# Nanobody design against a Myb/SANT-like domain-containing protein

Our target is a Myb/SANT-like domain-containing protein from Rosoideae incertae sedis.

Target sequence: MLLSLTFSLFVLVIMEARKRIDKKQKGLTQGDDGGKYLQWNLEMDRSLADILRSEIKSGRKSDGGWKTTAFTSAALKMSAKYNIIVLKDNVKNHLKGWKKTYTAVADI

Starting nanobody, numbered sequentially along the chain: QVQLVESGGGSVQAGGSLRLSCAASGYTNNNYLIAWFRQAPGKGDERVAVILRSDGITNYADSVKGRFTISQDNAKNTVYLQMNSLKPEDTALYYCASYAYTPDDDLIYNWGQGTQVTVSS

All the structures and outcomes we discuss come from computation, and none is an experimental measurement.

## 1. Tyr101 to Phe

We begin in the nanobody's CDR3, where Tyr101 lies against the target's Thr72, Leu76 and Lys88 and hydrogen-bonds to the Lys88 backbone. Changing it to Phe is expected to reduce affinity sharply. The mutant has no reliable placement on the target. Since Phe lacks only the hydroxyl, that group probably anchors the loop.

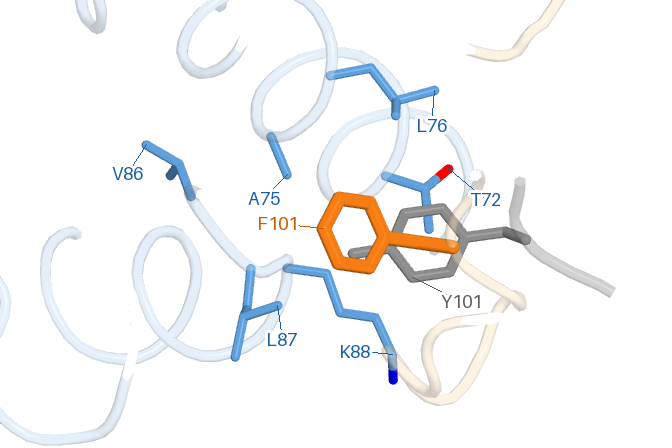
Tyr101 to Phe, overlaid on the parent's pose near target Thr72, Leu76 and Lys88, with the old side chain gray, the new one orange and target residues blue. These views use one predicted model apiece and draw its polar contacts as dashes; the description keeps to bonds found in a majority of the models.

## 2. Tyr109 to Phe

Further along CDR3, Tyr109 only grazes target Ile85. With Phe here, the design ranks lower, and its binding mode becomes uncertain. A polar tip may be useful, although so faint a contact explains little.

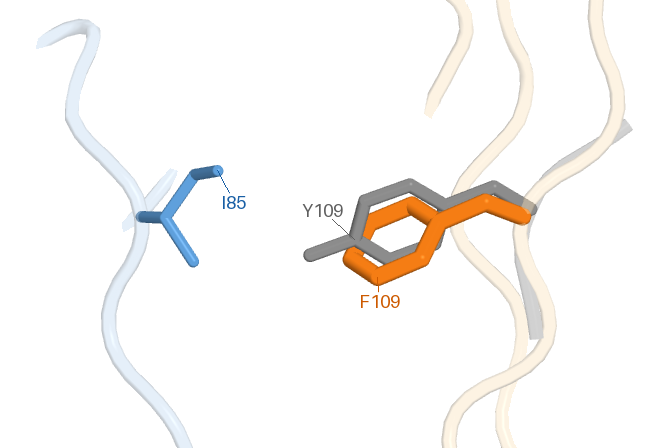
Tyr109 to Phe, with target Ile85.

## 3. Ile57 to Ser, Tyr99 to Phe, Leu107 to Met

In CDR2, Ile57 rests on target Lys77, Ala80 and Lys81. In CDR3, Tyr99 meets target Ile85, and Leu107 brushes Leu87. The combined mutant ranks far lower and finds no convincing pose. Shrinking Ile57 could remove hydrophobic packing, but we cannot separate the changes.

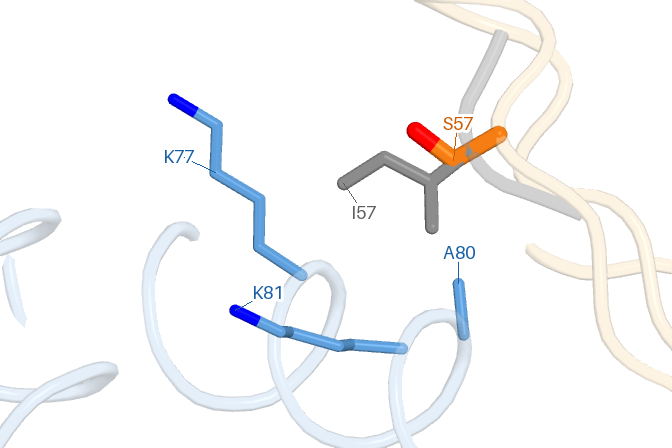
Ile57 to Ser, with target Lys77, Ala80 and Lys81.

## 4. Asp55 to Glu

Asp55 in CDR2 forms a salt bridge with target Lys77. Lengthening it to Glu is expected to enhance affinity, and this mutant becomes the parent sequence.

Curiously, the salt bridge gives way to simple packing against Lys77. Elsewhere, binder Asp105 gains a backbone hydrogen bond to target Lys88, while framework Arg47 loses a hydrogen bond to target Asn83. The benefit may come from a small overall adjustment.

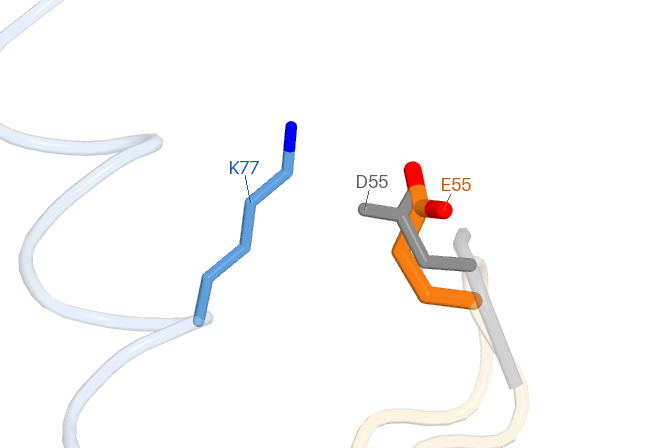
Asp55 to Glu, with target Lys77.

## 5. Tyr101 to Leu

Now we put Leu in place of binder Tyr101, which still touches target Thr72, Leu76 and Lys88. Predicted affinity falls steeply. No dependable pose emerges, suggesting that hydrophobicity alone cannot replace tyrosine's reach and hydrogen bond.

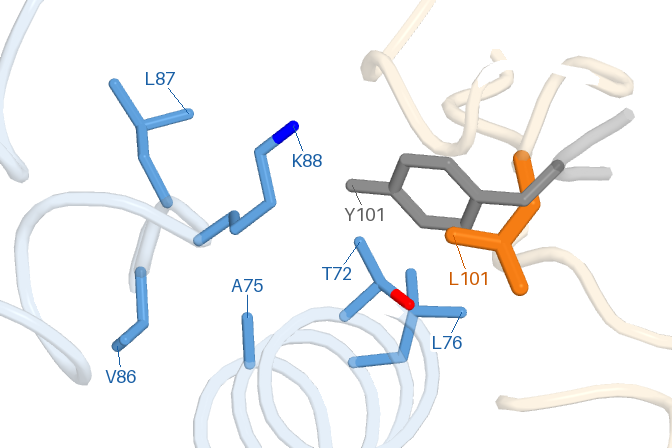
Tyr101 to Leu, with target Thr72, Leu76 and Lys88.

## 6. Tyr99 to Phe, Asp105 to Ser, Leu107 to Val

These changes all fall in CDR3. Tyr99 touches target Ile85, and Leu107 skims Leu87. Asp105 contacts target Thr68, Thr72 and Lys88, with a backbone hydrogen bond to the last. The mutant ranks about level with the parent sequence, which we keep.

Phe99 moves onto target Leu76 and Leu87, Val107 has no lasting contact, and Ser105 retains the packing and hydrogen bond at Lys88. That main-chain bond may matter more than the acidic side chain.

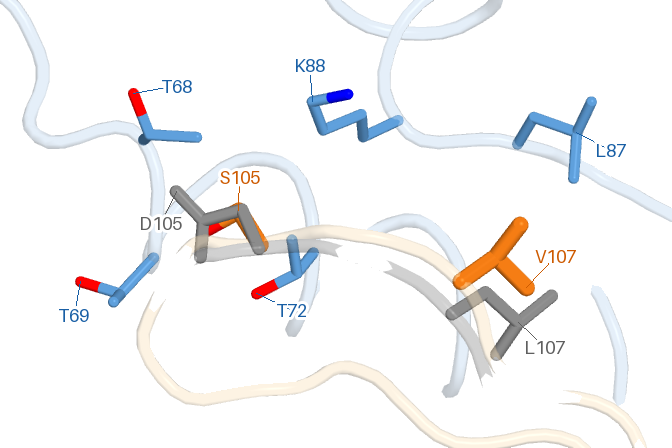
Asp105 to Ser and Leu107 to Val, with target Thr68, Thr72, Leu87 and Lys88.

## 7. Asn31 to Leu, Tyr101 to Lys, Tyr109 to Leu

Asn31 in CDR1 lightly touches target Leu76, and Tyr109 now grazes Leu87. Tyr101 has its usual seat on target Thr72, Leu76 and Lys88. Replacing all three is expected to reduce affinity greatly, and the pose is left unresolved. Losing Tyr101 could suffice, given the single changes there, though the others may contribute.

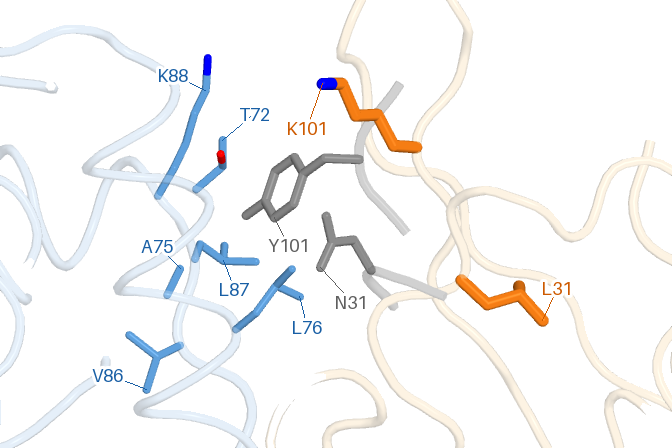
Tyr101 to Lys and Asn31 to Leu, overlaid on the parent's pose near target Thr72, Leu76 and Lys88.

## 8. Asp105 to Pro

What about Pro for binder Asp105, which meets target Thr68 and Thr72 and bonds through its backbone to Lys88? It ranks much lower, without a trustworthy pose. Proline restricts the backbone and has no amide hydrogen, so it may disrupt a loop arrangement that Ser preserves.

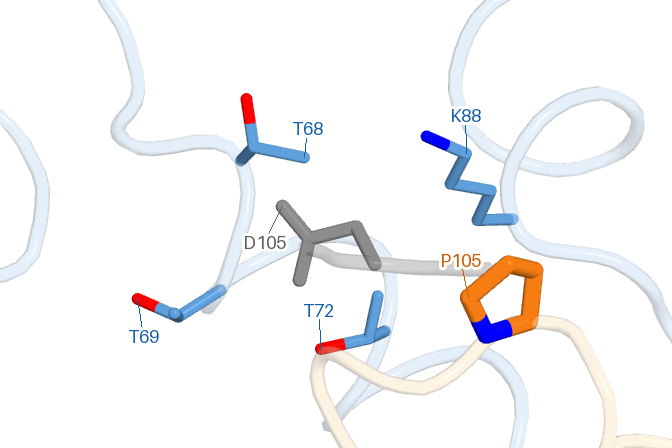
Asp105 to Pro, overlaid on the parent's pose near target Thr68, Thr72 and Lys88.

## 9. Tyr101 to Phe

We return to Phe for binder Tyr101, now with Glu55 present. The tyrosine contacts target Thr72 and Leu76 and bonds to the Lys88 backbone. Again the mutant ranks far lower and cannot be placed reliably, strengthening the case for the hydroxyl.

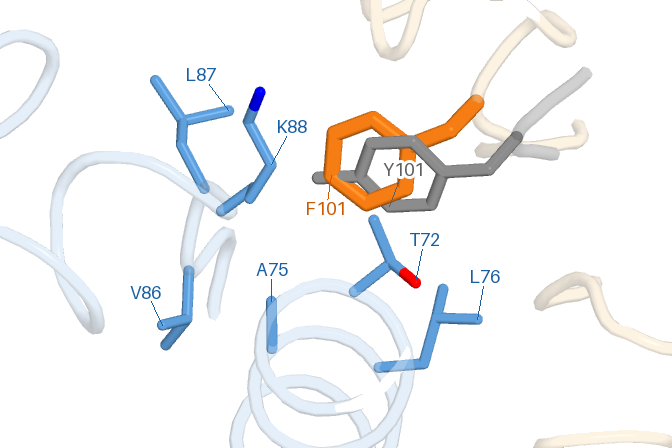
Tyr101 to Phe, with target Thr72, Leu76 and Lys88.

## 10. Tyr101 to Val

Next, Val replaces the same tyrosine beside target Thr72, Leu76 and Lys88. We see a large drop in expected affinity and no settled binding mode. Val is probably too short to span this site, and its side chain cannot hydrogen-bond.

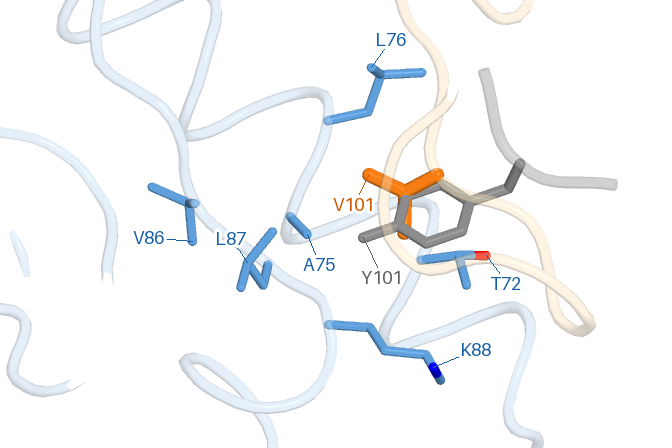
Tyr101 to Val, with target Thr72, Leu76 and Lys88.

## 11. Leu33 to Phe

In CDR1, Leu33 sits against Leu76 and Ala80 on a target helix. Enlarging it to Phe puts the design far lower in the ranking, with no credible pose. A rigid ring may be too bulky for this close hydrophobic fit.

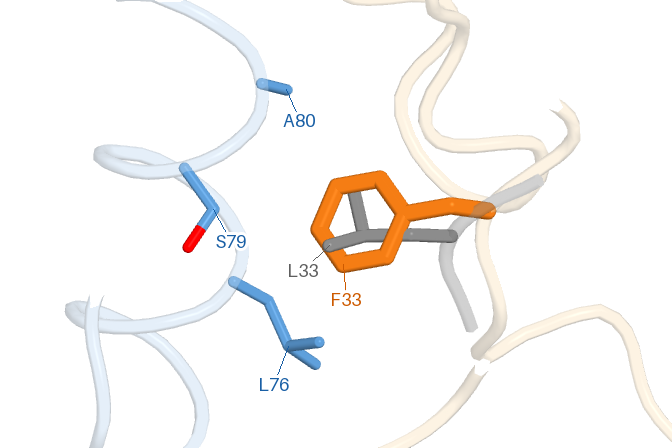
Leu33 to Phe, with target Leu76, Ser79 and Ala80.

## 12. Leu33 to Asp, Leu52 to Met, Tyr101 to Leu

Target Leu76 is shared by binder Leu33, Leu52 in CDR2, and Tyr101, which also reach target Ala80, Lys77 and Lys88, respectively. Together, their replacements are expected to reduce affinity severely, and the placement becomes unclear. Burying Asp is probably costly, but Leu101 alone already causes a large drop.

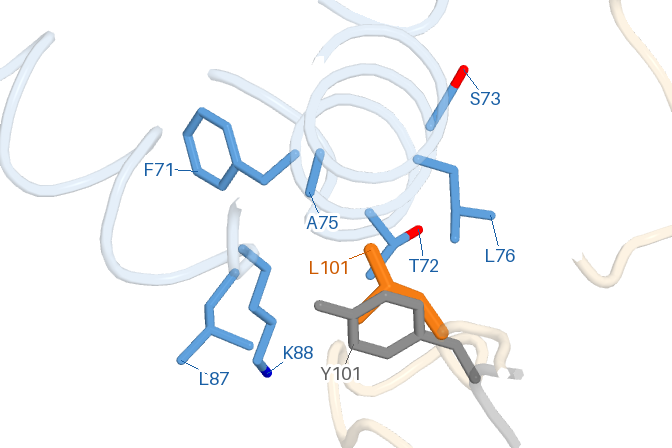
Tyr101 to Leu, overlaid on the parent's pose near target Thr72, Leu76 and Lys88.

## 13. Ile57 to Gln

In the parent sequence, binder Ile57 leans on target Lys77 and Ala80. The Gln mutant ranks lower. Gln57 touches Ala80 and Lys81 but leaves Lys77, and binder Arg47 loses a backbone hydrogen bond to target Asn83. Alanine and the carbon stretches of these lysines seem to prefer a nonpolar partner.

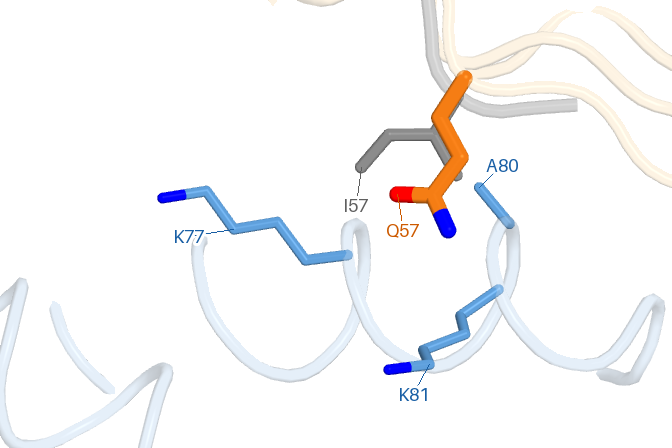
Ile57 to Gln, with target Lys77, Ala80 and Lys81.

## 14. Asn59 to Asp

Asn59 in CDR2 hydrogen-bonds to the backbone of target Lys81 and contacts both Lys81 and Asn83. Substituting Asp is expected to reduce affinity substantially, and no firm pose remains. The likely reason is that Asn can donate a hydrogen bond to a backbone carbonyl, whereas charged Asp cannot.

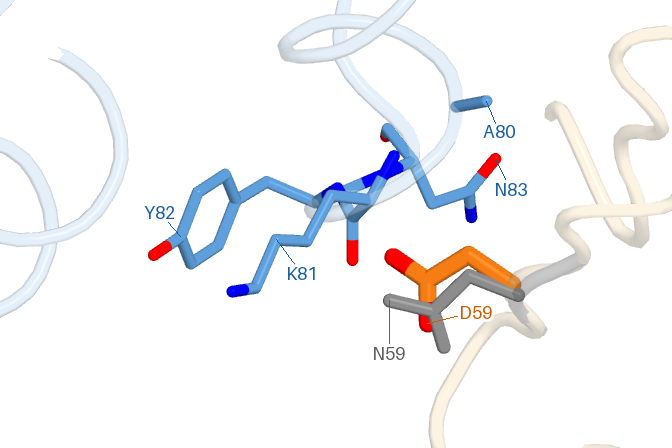
Asn59 to Asp, overlaid on the parent's pose near target Lys81 and Asn83.

## 15. Tyr109 to Arg

Here Arg replaces binder Tyr109, which makes only glancing contact with target Leu87. This mutant ranks higher, so it takes over as the parent sequence.

Arg109 hydrogen-bonds to the backbone of target Asp33. Binder Leu33 also picks up target Ser79, while binder Asp105 loses Thr68. A long, positive hydrogen-bond donor plausibly suits the acidic loop at target Asp32 and Asp33, to which Phe could offer little.

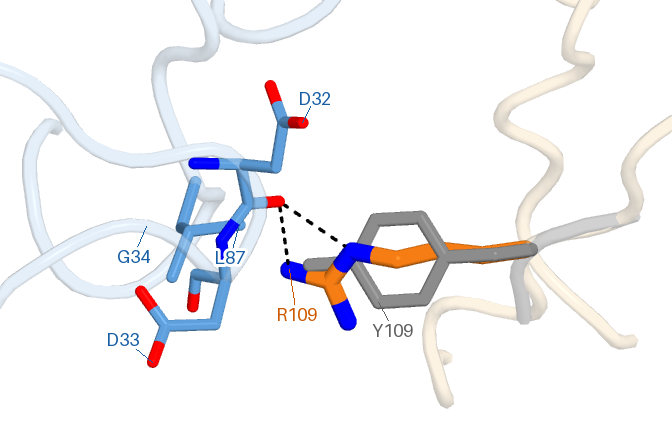
Tyr109 to Arg, with the earlier binder overlaid on the new pose near target Asp32, Asp33 and Leu87.

## 16. Thr58 to Ser, Ala100 to Arg, Ile108 to Lys

Thr58 in CDR2 just brushes target Ala80, while Ala100 and Ile108 in CDR3 have no persistent target contact. These changes are together expected to enhance affinity, and we carry all three into the parent sequence.

Ser58 still only brushes Ala80, and neither Arg100 nor Lys108 engages the target steadily. Binder Asp105 regains target Thr68, and binder Asn59 loses Asn83. These contacts do not explain the gain or single out any change.

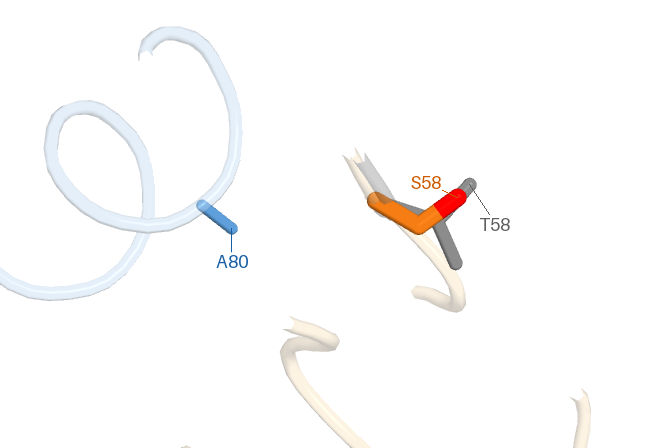
Thr58 to Ser, with target Ala80.

## 17. Tyr101 to Met

In this background, binder Tyr101 still bridges target Thr72, Leu76 and Lys88, and we change it to Met. The result ranks lower.

Met101 settles against target Ala75, Leu76 and Leu87, without the Lys88 hydrogen bond. Binder Asn59 recovers target Asn83, and binder Asp105 lets go of Thr68. Either methionine's flexibility or the newer parent sequence could explain why this loss is milder than earlier ones here.

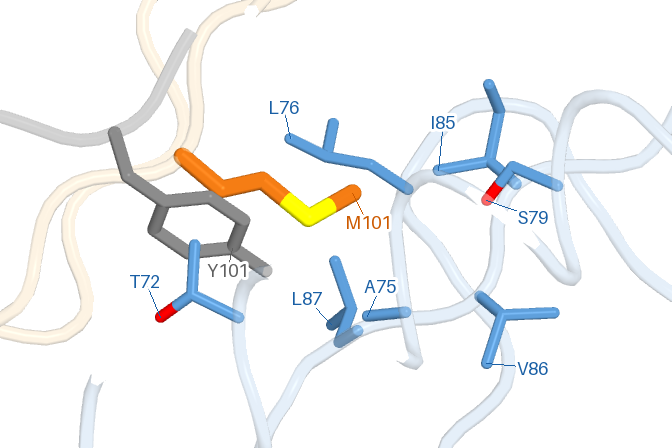
Tyr101 to Met, with target Ala75, Leu76 and Leu87.

## 18. Glu55 to Asp

Binder Glu55 rests against target Lys77, and we now shorten it back to Asp. Expected affinity is essentially unchanged, and Glu stays. Asp55 hardly reaches Lys77, so the earlier advantage of Glu seems to depend on the surrounding sequence.

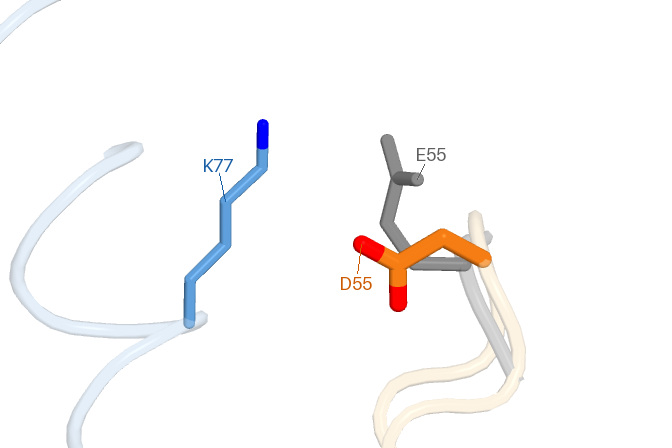
Glu55 to Asp, with target Lys77.

## 19. Asn59 to Asp

We revisit Asp for binder Asn59, which touches target Lys81 and hydrogen-bonds to its backbone. The mutant ranks far lower. The nanobody shifts, leaving Asp59 in faint contact with target Leu9 and pulling binder Asp105 off target Lys88. Once more, the amide appears to hold the pose in place.

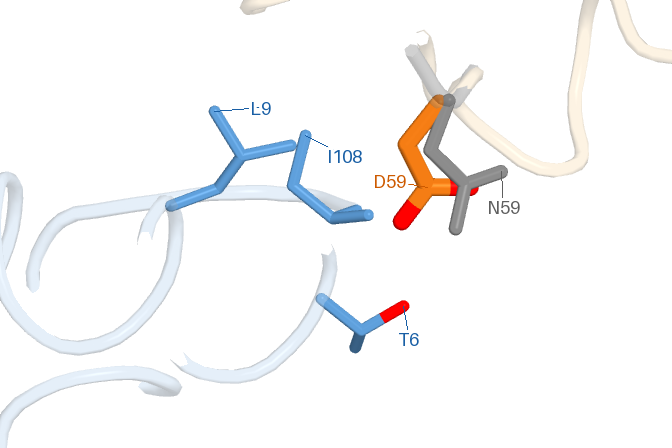
Asn59 to Asp, with the earlier binder overlaid on the new pose near target Thr6, Leu9 and Ile108.

## What this target wants from a binder

Our best design is mutant 16, which carries Glu55, Ser58, Arg100, Lys108 and Arg109. It ranks far higher than the starting nanobody, and its predicted interface is moderately confident.

Final sequence: QVQLVESGGGSVQAGGSLRLSCAASGYTNNNYLIAWFRQAPGKGDERVAVILRSEGISNYADSVKGRFTISQDNAKNTVYLQMNSLKPEDTALYYCASYRYTPDDDLKRNWGQGTQVTVSS

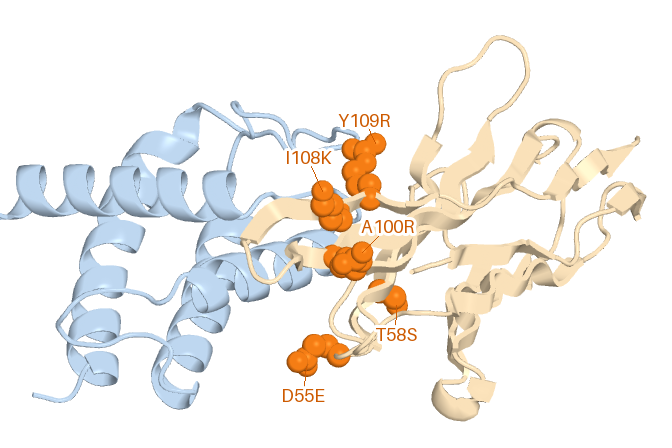
The final complex, with the target pale blue, the binder pale orange and side chains that differ from the start as orange spheres.

The predictions favor a hydrophobic patch against the target helix from Leu76 to Lys81, supplied by binder Leu33, Val50, Leu52 and Ile57. Leucine suits position 33 better than a bulky ring, and position 57 prefers isoleucine to polar glutamine.

Around that patch, they favor hydrogen bonds to the target backbone: binder Tyr101 to Lys88, Asn59 to Lys81, and Arg47 to Asn83, although Arg47 is never varied. Tyrosine beats every replacement tried at 101, probably because it combines packing with a hydroxyl.

The edges allow more freedom. Binder position 55 ultimately accepts either acid, and Phe99, Ser105 and Val107 are tolerated together. Arg is favored at 109, though its bond to target Asp33 is not a steady feature of the final model. Ser58, Arg100 and Lys108 are supported only as a group.

Above all, the predictions favor keeping Tyr101 and avoiding Phe at binder position 33, Asp at 59 and Pro at 105.